Designing a minibinder against a bacterial amino-acid acetyltransferase

How can a binder grip a surface that offers little to hold? The site on this bacterial amino-acid acetyltransferase included a helix rich in small residues and a neighboring strand. Small side chains leave shallow hollows to fill, while exposed backbone needs polar partners to replace the water it loses.

The target sequence: MTLTIRAARPGDLVAIQALLSSAGLPLQGVTEHLPHFHVAEQAGALLAVAGLEVYATGGLLRSVAVAEKVKGLGVGSNLVRRVLAQADEDRLPALYLLTTTAADYFPRFGFVRIDRGMLPPELNSSEELRGACPASAIVMRRSSSESVGGS

The starting binder, a 92-residue miniprotein: DEDELEKELLKILKKAKINEEIAKEFLSIFRTFAVIFPEEYVKKLLKKFRDYAKNRPSLSSEEILDVFQALILEIAQSAGLFFHNRFITKDD

Folding the sequences together gives this model.
Amino acid sequence: MTLTIRAARPGDLVAIQALLSSAGLPLQGVTEHLPHFHVAEQAGALLAVAGLEVYATGGLLRSVAVAEKVKGLGVGSNLVRRVLAQADEDRLPALYLLTTTAADYFPRFGFVRIDRGMLPPELNSSEELRGACPASAIVMRRSSSESVGGS
Amino acid sequence: DEDELEKELLKILKKAKINEEIAKEFLSIFRTFAVIFPEEYVKKLLKKFRDYAKNRPSLSSEEILDVFQALILEIAQSAGLFFHNRFITKDD
């Protein structure tokens, strides 16, 4: 019954890479940023992953994948919400993502489309952006929900 | 099925004298692979691993796990091209 959502551990790396490969998602940068990845686990199996690359000006949400057997059960949404909550607790001013297929999915979490030129320069160092991002990818941003004093 | 294939893995690990702590890592990755991929790929993984284990030099439990992980990634990357469109969902 119950899925456990938790931070990724070094021992999860190969399982994460297998899940991302099955989803056709890039592996570049996963090892480097693993401490900011989260997984959903049940009975010793990783069923979903969502990753974050952390920079001073914000985070890059990446590598969101859900195993076929658990799609449609809200696992991906719960996992993304956990990553967002952690980012807010860590006081990241904004989160960004690039997507070709899920632009209608992420607005439920507060992401809105922005021009690609509005990406903070630090995120251009991301290996995922350099290696895996087609020119047609939609860029989205979510501002921090820490409202006092604005962001 | 999945229970029988997992028992098969455990027999291979026991014969290879894999220590209990490393065996847990084998099981975790195996269960993840078995959830993600159809049974035919799980059987392929076990066949390749069994064949490899029969011919291995004297390797540590960790080194044998590295080989198992490499086999998993090889198969996952090959199979992922087949399943690419099936794993694109609104949850991505």

All structures and effects described here came from prediction and may not reflect real binding. Each design was compared with the parent sequence, the best one up to that point.

The first design changed Leu73 to Val in binder helix 4, where leucine lay against target Val14, Gln17 and Ala18. With this mutation applied, predicted binding was reduced. The variant could not be placed reliably. Valine is shorter and less comfortable in a helix, so it may have covered this patch poorly.

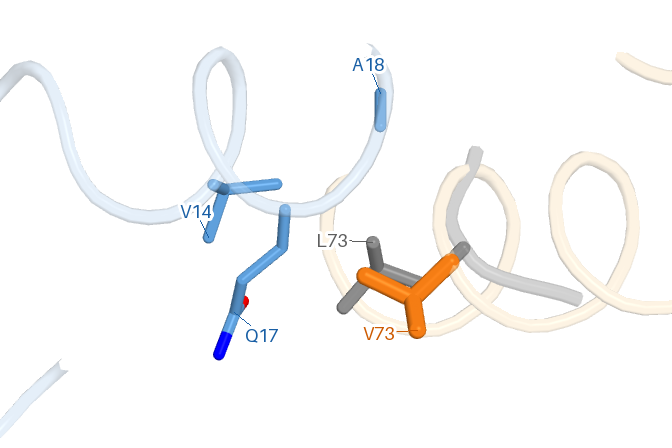
Leu73 to Val near target Val14, Gln17 and Ala18, with the old side chain gray, the new one orange and target residues blue. The close-ups each come from a single predicted structure, whose polar contacts are dashed; a bond that most other predictions lack is treated as absent in the text.

Next came Ile88 to Leu, at a binder loop position that grazed target Lys71 and Thr101. The modelled association seemed to hold, and the parent was kept. Leucine settled against target Val64, Tyr105 and Phe106, but these new contacts brought no evident benefit.

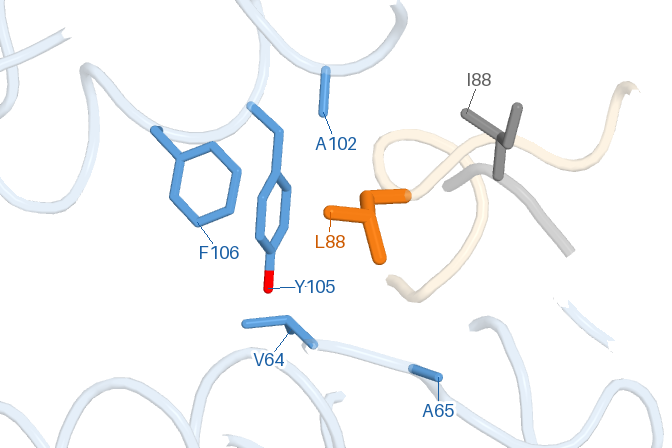
Ile88 to Leu, with target Val64, Tyr105 and Phe106.

Thr32 to Ser was then paired with Gln69 to Val. Thr32, in binder helix 2, touched target Ala15 and Leu46 and hydrogen-bonded to the Leu46 backbone, while Gln69 in helix 4 rested on target Val14. The variant's predicted affinity decreased. No trustworthy pose emerged, and this design alone could not separate the two mutations.

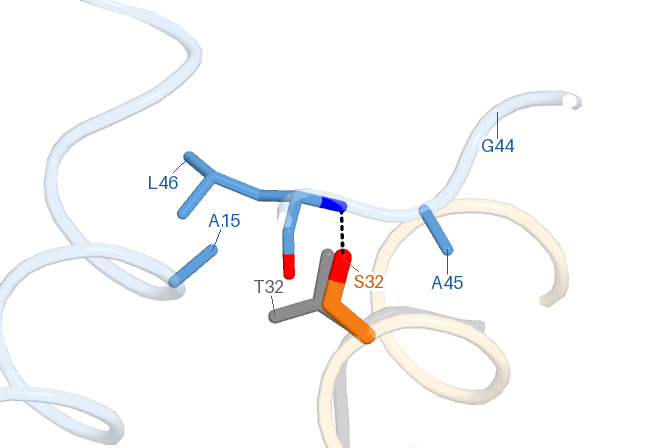
Thr32 to Ser, with target Ala15, Gly44, Ala45 and Leu46.

Another design combined Leu73 to His with Lys90 to Met. Leu73 covered the target helix, whereas Lys90, in a loop, only brushed target Tyr105. With both applied, binding was predicted to weaken. The arrangement of the complex was uncertain. A polar ring may be a poor substitute for leucine, although methionine could also have contributed.

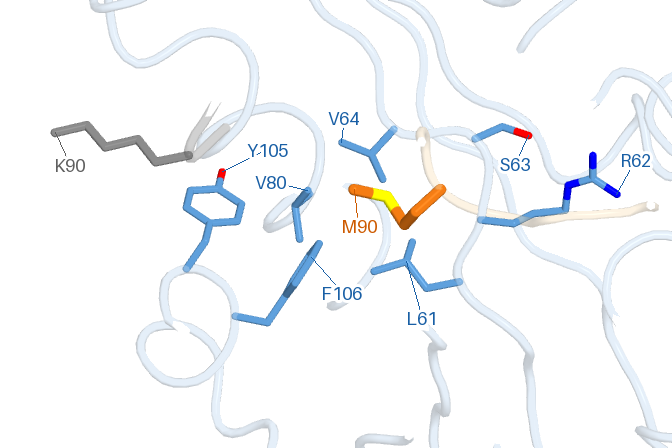
Lys90 to Met overlaid on the parent's pose, near target Val64, Tyr105 and Phe106.

Ile29 to Glu, Ala76 to Leu and Phe87 to Thr came together. Ile29 in helix 2 contacted target Val14, Ala76 in helix 4 faced target Ala18, and the backbone of loop residue Phe87 hydrogen-bonded to target Lys71. The computed association seemed to deteriorate, leaving no dependable pose. Burying a charge against valine or crowding Ala18 could each explain this.

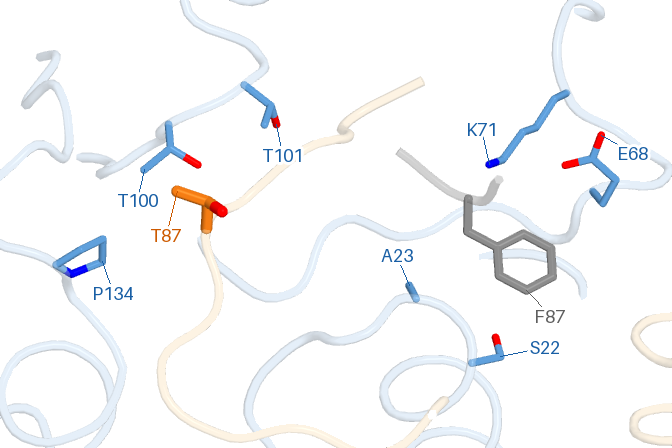
Phe87 to Thr overlaid on the parent's pose, near target Lys71, Thr100 and Thr101.

Thr32 to Ser was then tried alone, at the position that touched target Ala15 and bonded to the Leu46 backbone. The variant's predicted affinity increased, and it became the parent sequence. Serine kept the hydrogen bond but gave up threonine's nonpolar contacts, and binder Val35 moved from target Leu47 to Ala45. The hydroxyl apparently mattered more than the methyl here. The result also implicated Gln69 to Val in the earlier paired loss.

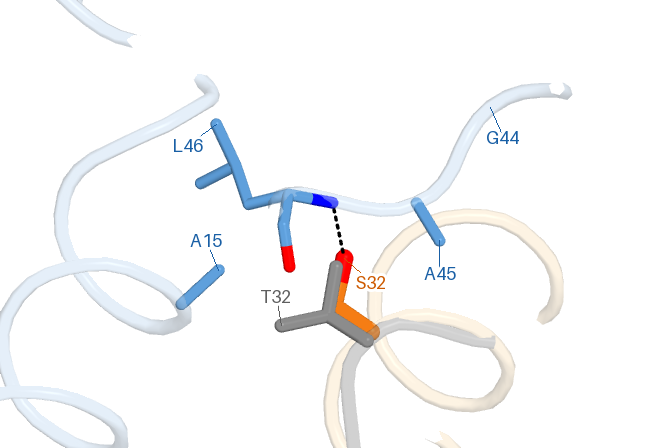
Thr32 to Ser on its own, with target Ala15, Gly44, Ala45 and Leu46.

The following design made two mutations in helix 4, Ile72 to Ala and Phe83 to Arg. Ile72 had skimmed target Val14 and Ala18, and Phe83 had skimmed target Ser22. With these applied, predicted binding was enhanced, and both were carried forward. Ala72 made no lasting contact and Arg83 stayed marginal, but binder Arg31 and Val35 regained target Ala45 and Leu47, respectively. Removing peripheral bulk may have let helix 2 seat better.

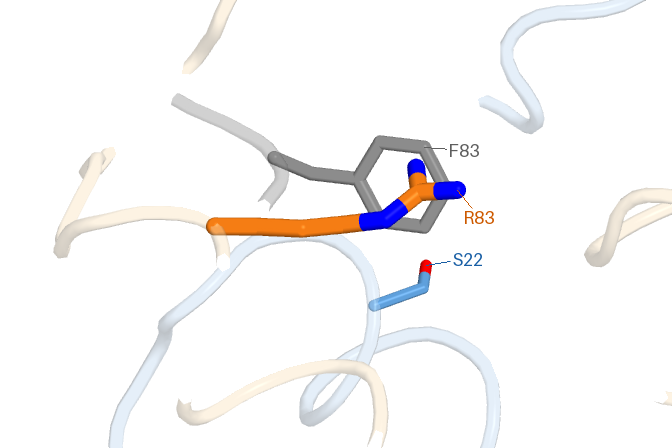
Phe83 to Arg beside target Ser22.

Glu2 to Asp, Ser32 to Val and Arg86 to Tyr were tested together. Glu2 in helix 1 formed a salt bridge with target Lys69, Ser32 bonded to the target Leu46 backbone, and loop residue Arg86 grazed target Ala23. The modelled association seemed to deteriorate sharply, and the binder's position became uncertain. Valine has no hydroxyl for that backbone bond, making it a plausible cause, though the shorter acid or the tyrosine may have shared responsibility.

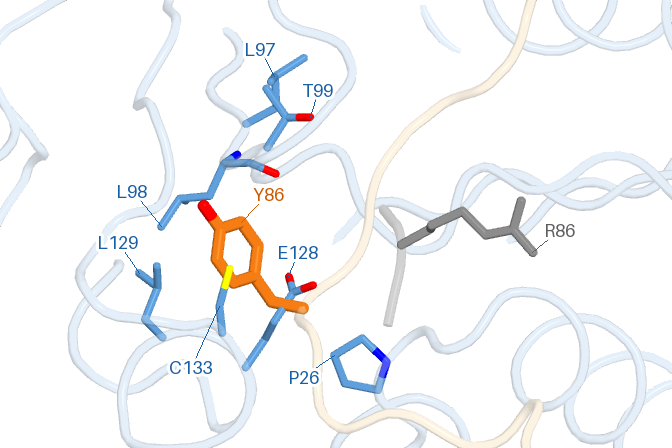
Arg86 to Tyr overlaid on the parent's pose, near target Pro26, Leu98 and Glu128.

The next design joined Ser32 to Thr and Ile36 to Val in helix 2 with Val67 to Gly and Ala70 to Lys in helix 4. Ser32 held its backbone bond, Ile36 lay against target Ala18 and Leu19, and the other two had no steady partners. Predicted affinity increased greatly, making this the new parent.

The binder shifted its pose. Thr32 kept the hydrogen bond and recovered target Ala15 and Leu46, Val36 met target Ser22, and Gly67 and Lys70 stayed clear. Binder Arg31 bonded to the backbone of target Ala43, Phe33 reached target Ala18 and Gln77 reached target Leu27, while Leu73 left target Val14. The smaller Val36 may have allowed this fit, but no mutation was isolated. Since serine had earlier outperformed threonine, the preference at position 32 may depend on its neighbors.

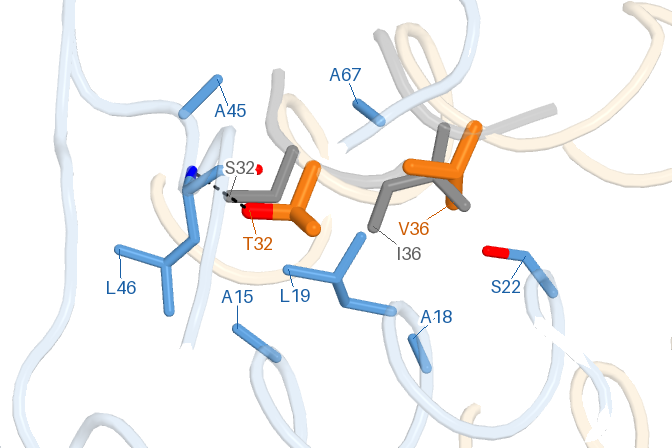
Ile36 to Val and Ser32 to Thr, with target Ala15, Ala18, Leu19, Ser22 and Leu46.

Arg83 to Ser altered a helix 4 residue in slight contact with target Ser22 and Glu68. With it applied, predicted binding was maintained, and the parent stayed. The pose moved and serine found no steady partner, suggesting that the arginine's own contacts contributed little.

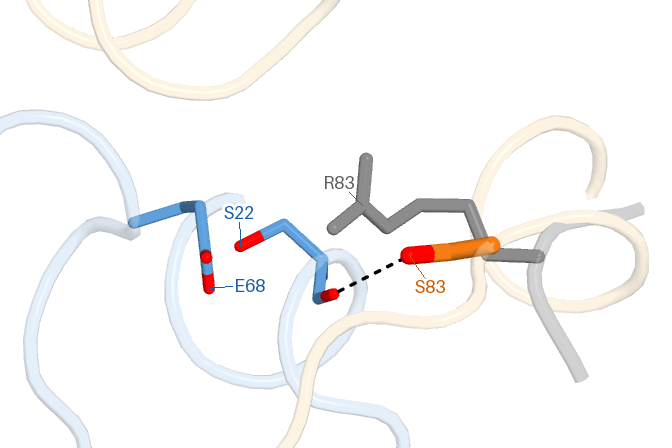
Arg83 to Ser, with target Ser22 and Glu68.

His84 to Glu placed an acid in the binder loop, where histidine had brushed target Ala23, Gly24 and Leu25. The computed association seemed to hold, so the mutation was not adopted. Glutamate only grazed Gly24. In a shifted pose, binder Arg86 reached target Thr101 and Phe87 reached target Leu98 and Glu128, yet extra loop contacts again brought no clear gain.

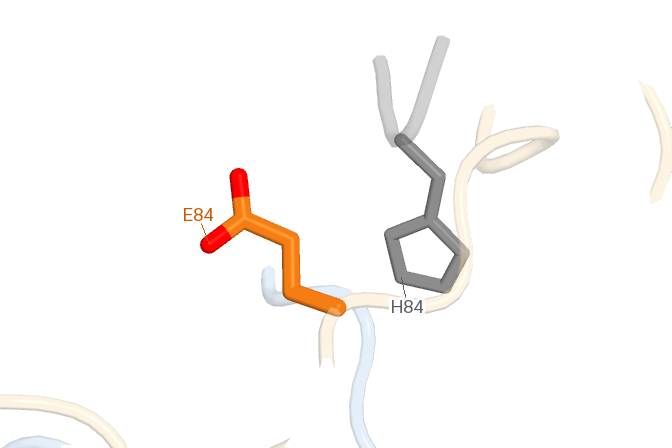
His84 to Glu, with the old binder overlaid on the new pose.

Asp92 to Pro changed the binder's terminal residue, which had loosely touched target Val66, Lys71, Gly72, Gly76 and Tyr105. Predicted affinity was maintained, and the parent was retained. The pose shifted and proline made no persistent contact, so the terminal side chain was probably dispensable.

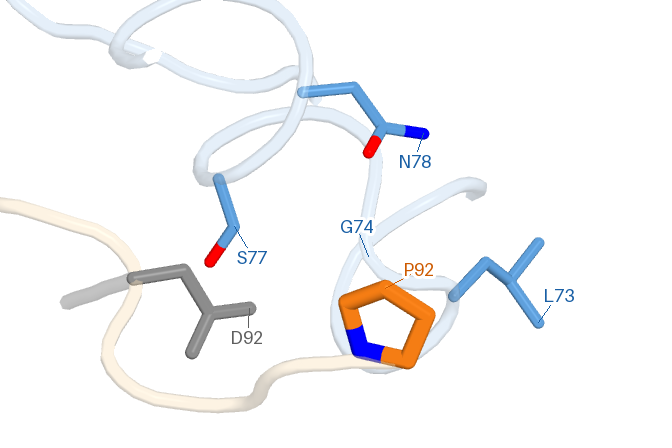
Asp92 to Pro, near target Leu73, Gly74, Ser77 and Asn78.

Ala76 to His was combined with Asp92 to Asn. Ala76 sat against target Ala18, and Asp92 made only its loose terminal contacts. With both applied, predicted binding was greatly reduced. Histidine touched target Ala18 and hydrogen-bonded to Ser21, and asparagine met target Tyr105. However, the pose changed, separating binder Leu73 from target Gln17 and Gln77 from target Leu27. Because position 92 had tolerated proline, the likelier cause was the histidine wedging helix 4 away.

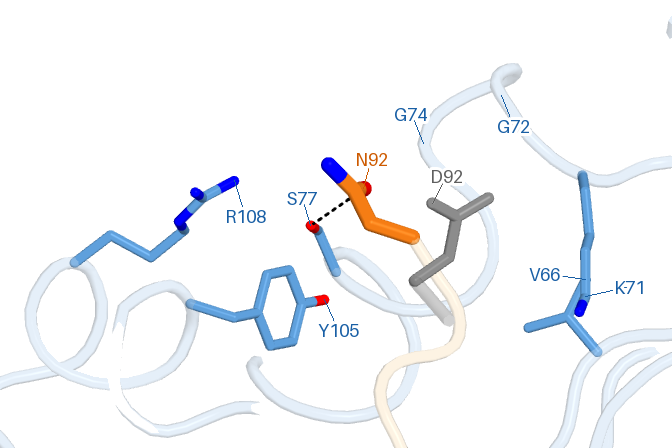
Asp92 to Asn, with target Val66, Lys71 and Tyr105.

Phe33 to Leu, Phe37 to Leu and Leu73 to Ser followed. Phe33 in helix 2 and Phe37 just beyond it both covered target Ala18, Phe37 also touched target Ser22, and Leu73 contacted target Gln17. The modelled association seemed to deteriorate markedly. In the altered pose Leu33 kept Ala18, but Leu37 only brushed Ser22, Ser73 lost its hold and binder Gln77 left target Leu27. A salt bridge from binder Glu2 to target Lys69 appeared, evidently too little to offset the thinner nonpolar cover.

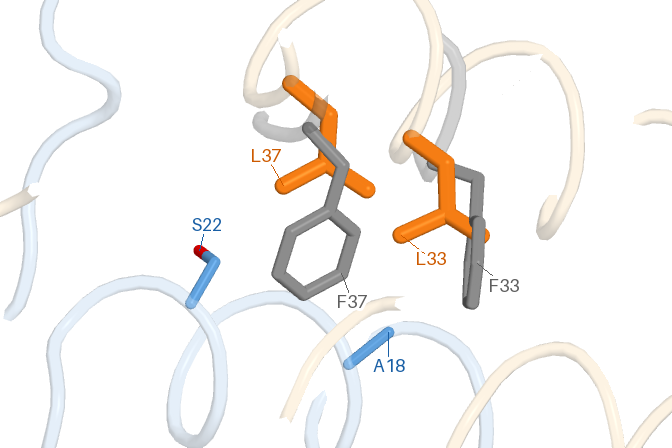
Phe37 to Leu and Phe33 to Leu, with target Ala18 and Ser22.

Glu25 to Thr and Ser28 to Thr in helix 2 were tested with Glu74 to Gln in helix 4. Glu25 lay against target Gly11, Ser28 skimmed target Ala15, Gly44 and Leu46, and Glu74 had no steady partner. Predicted affinity increased, and all three were kept. The pose shifted, with Thr25 still on Gly11, Thr28 now resting against Leu46 and Gln74 remaining free. The added methyl at position 28, or the removal of an acid near target Asp12, may have helped.

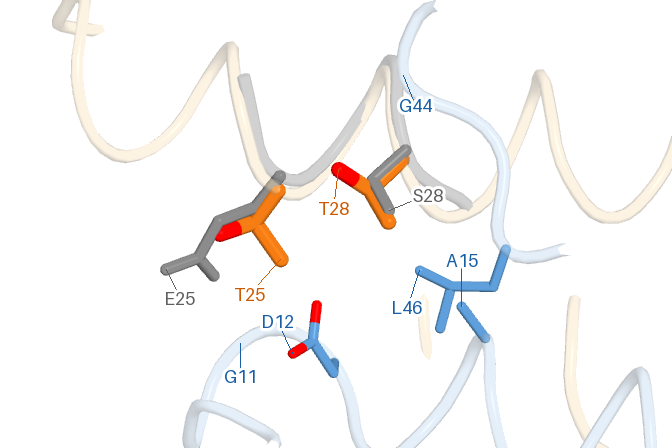
Ser28 to Thr and Glu25 to Thr, with target Gly11, Asp12, Ala15, Gly44 and Leu46.

This design was the best overall, predicted to bind far better than the start and with a confidently modelled interface.

Its sequence: DEDELEKELLKILKKAKINEEIAKTFLTIFRTFAVVFPEEYVKKLLKKFRDYAKNRPSLSSEEILDGFQKLALQIAQSAGLFRHNRFITKDD

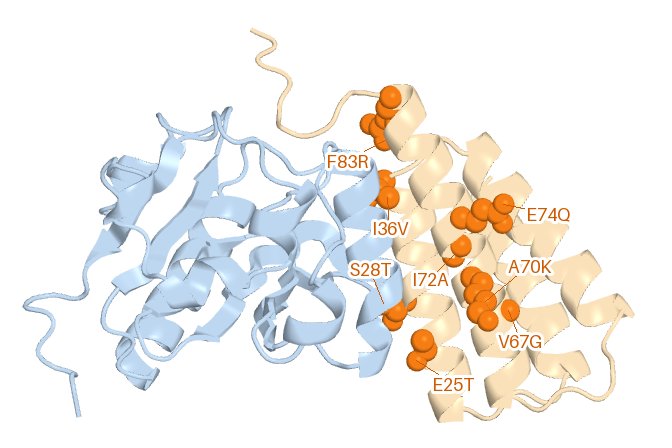
The final complex, with the target pale blue, the binder pale orange and side chains that differ from the start as orange spheres.

The predictions favored an interface carried by binder helices 2 and 4. Position 32 suited a small hydroxyl side chain bonded to the target Leu46 backbone, with Thr28 and Val35 against the same strand and Arg31 bonded to the target Ala43 backbone. The target helix was best covered by binder Ile29 and Gln69 at Val14, Leu73 at Gln17, Phe33, Phe37 and a small Ala76 at Ala18, and Val36 at Ser22.

The predictions argued against valine at binder positions 69 and 73. Less certainly, because the mutations came in groups, they disfavored losing the hydroxyl at 32, adding bulk at 76, placing a charge at 29, making 73 polar or shrinking the phenylalanines. Extra contacts from the binder's terminal loop offered no predicted advantage, and close coverage of the target's helix and strand appeared to matter more.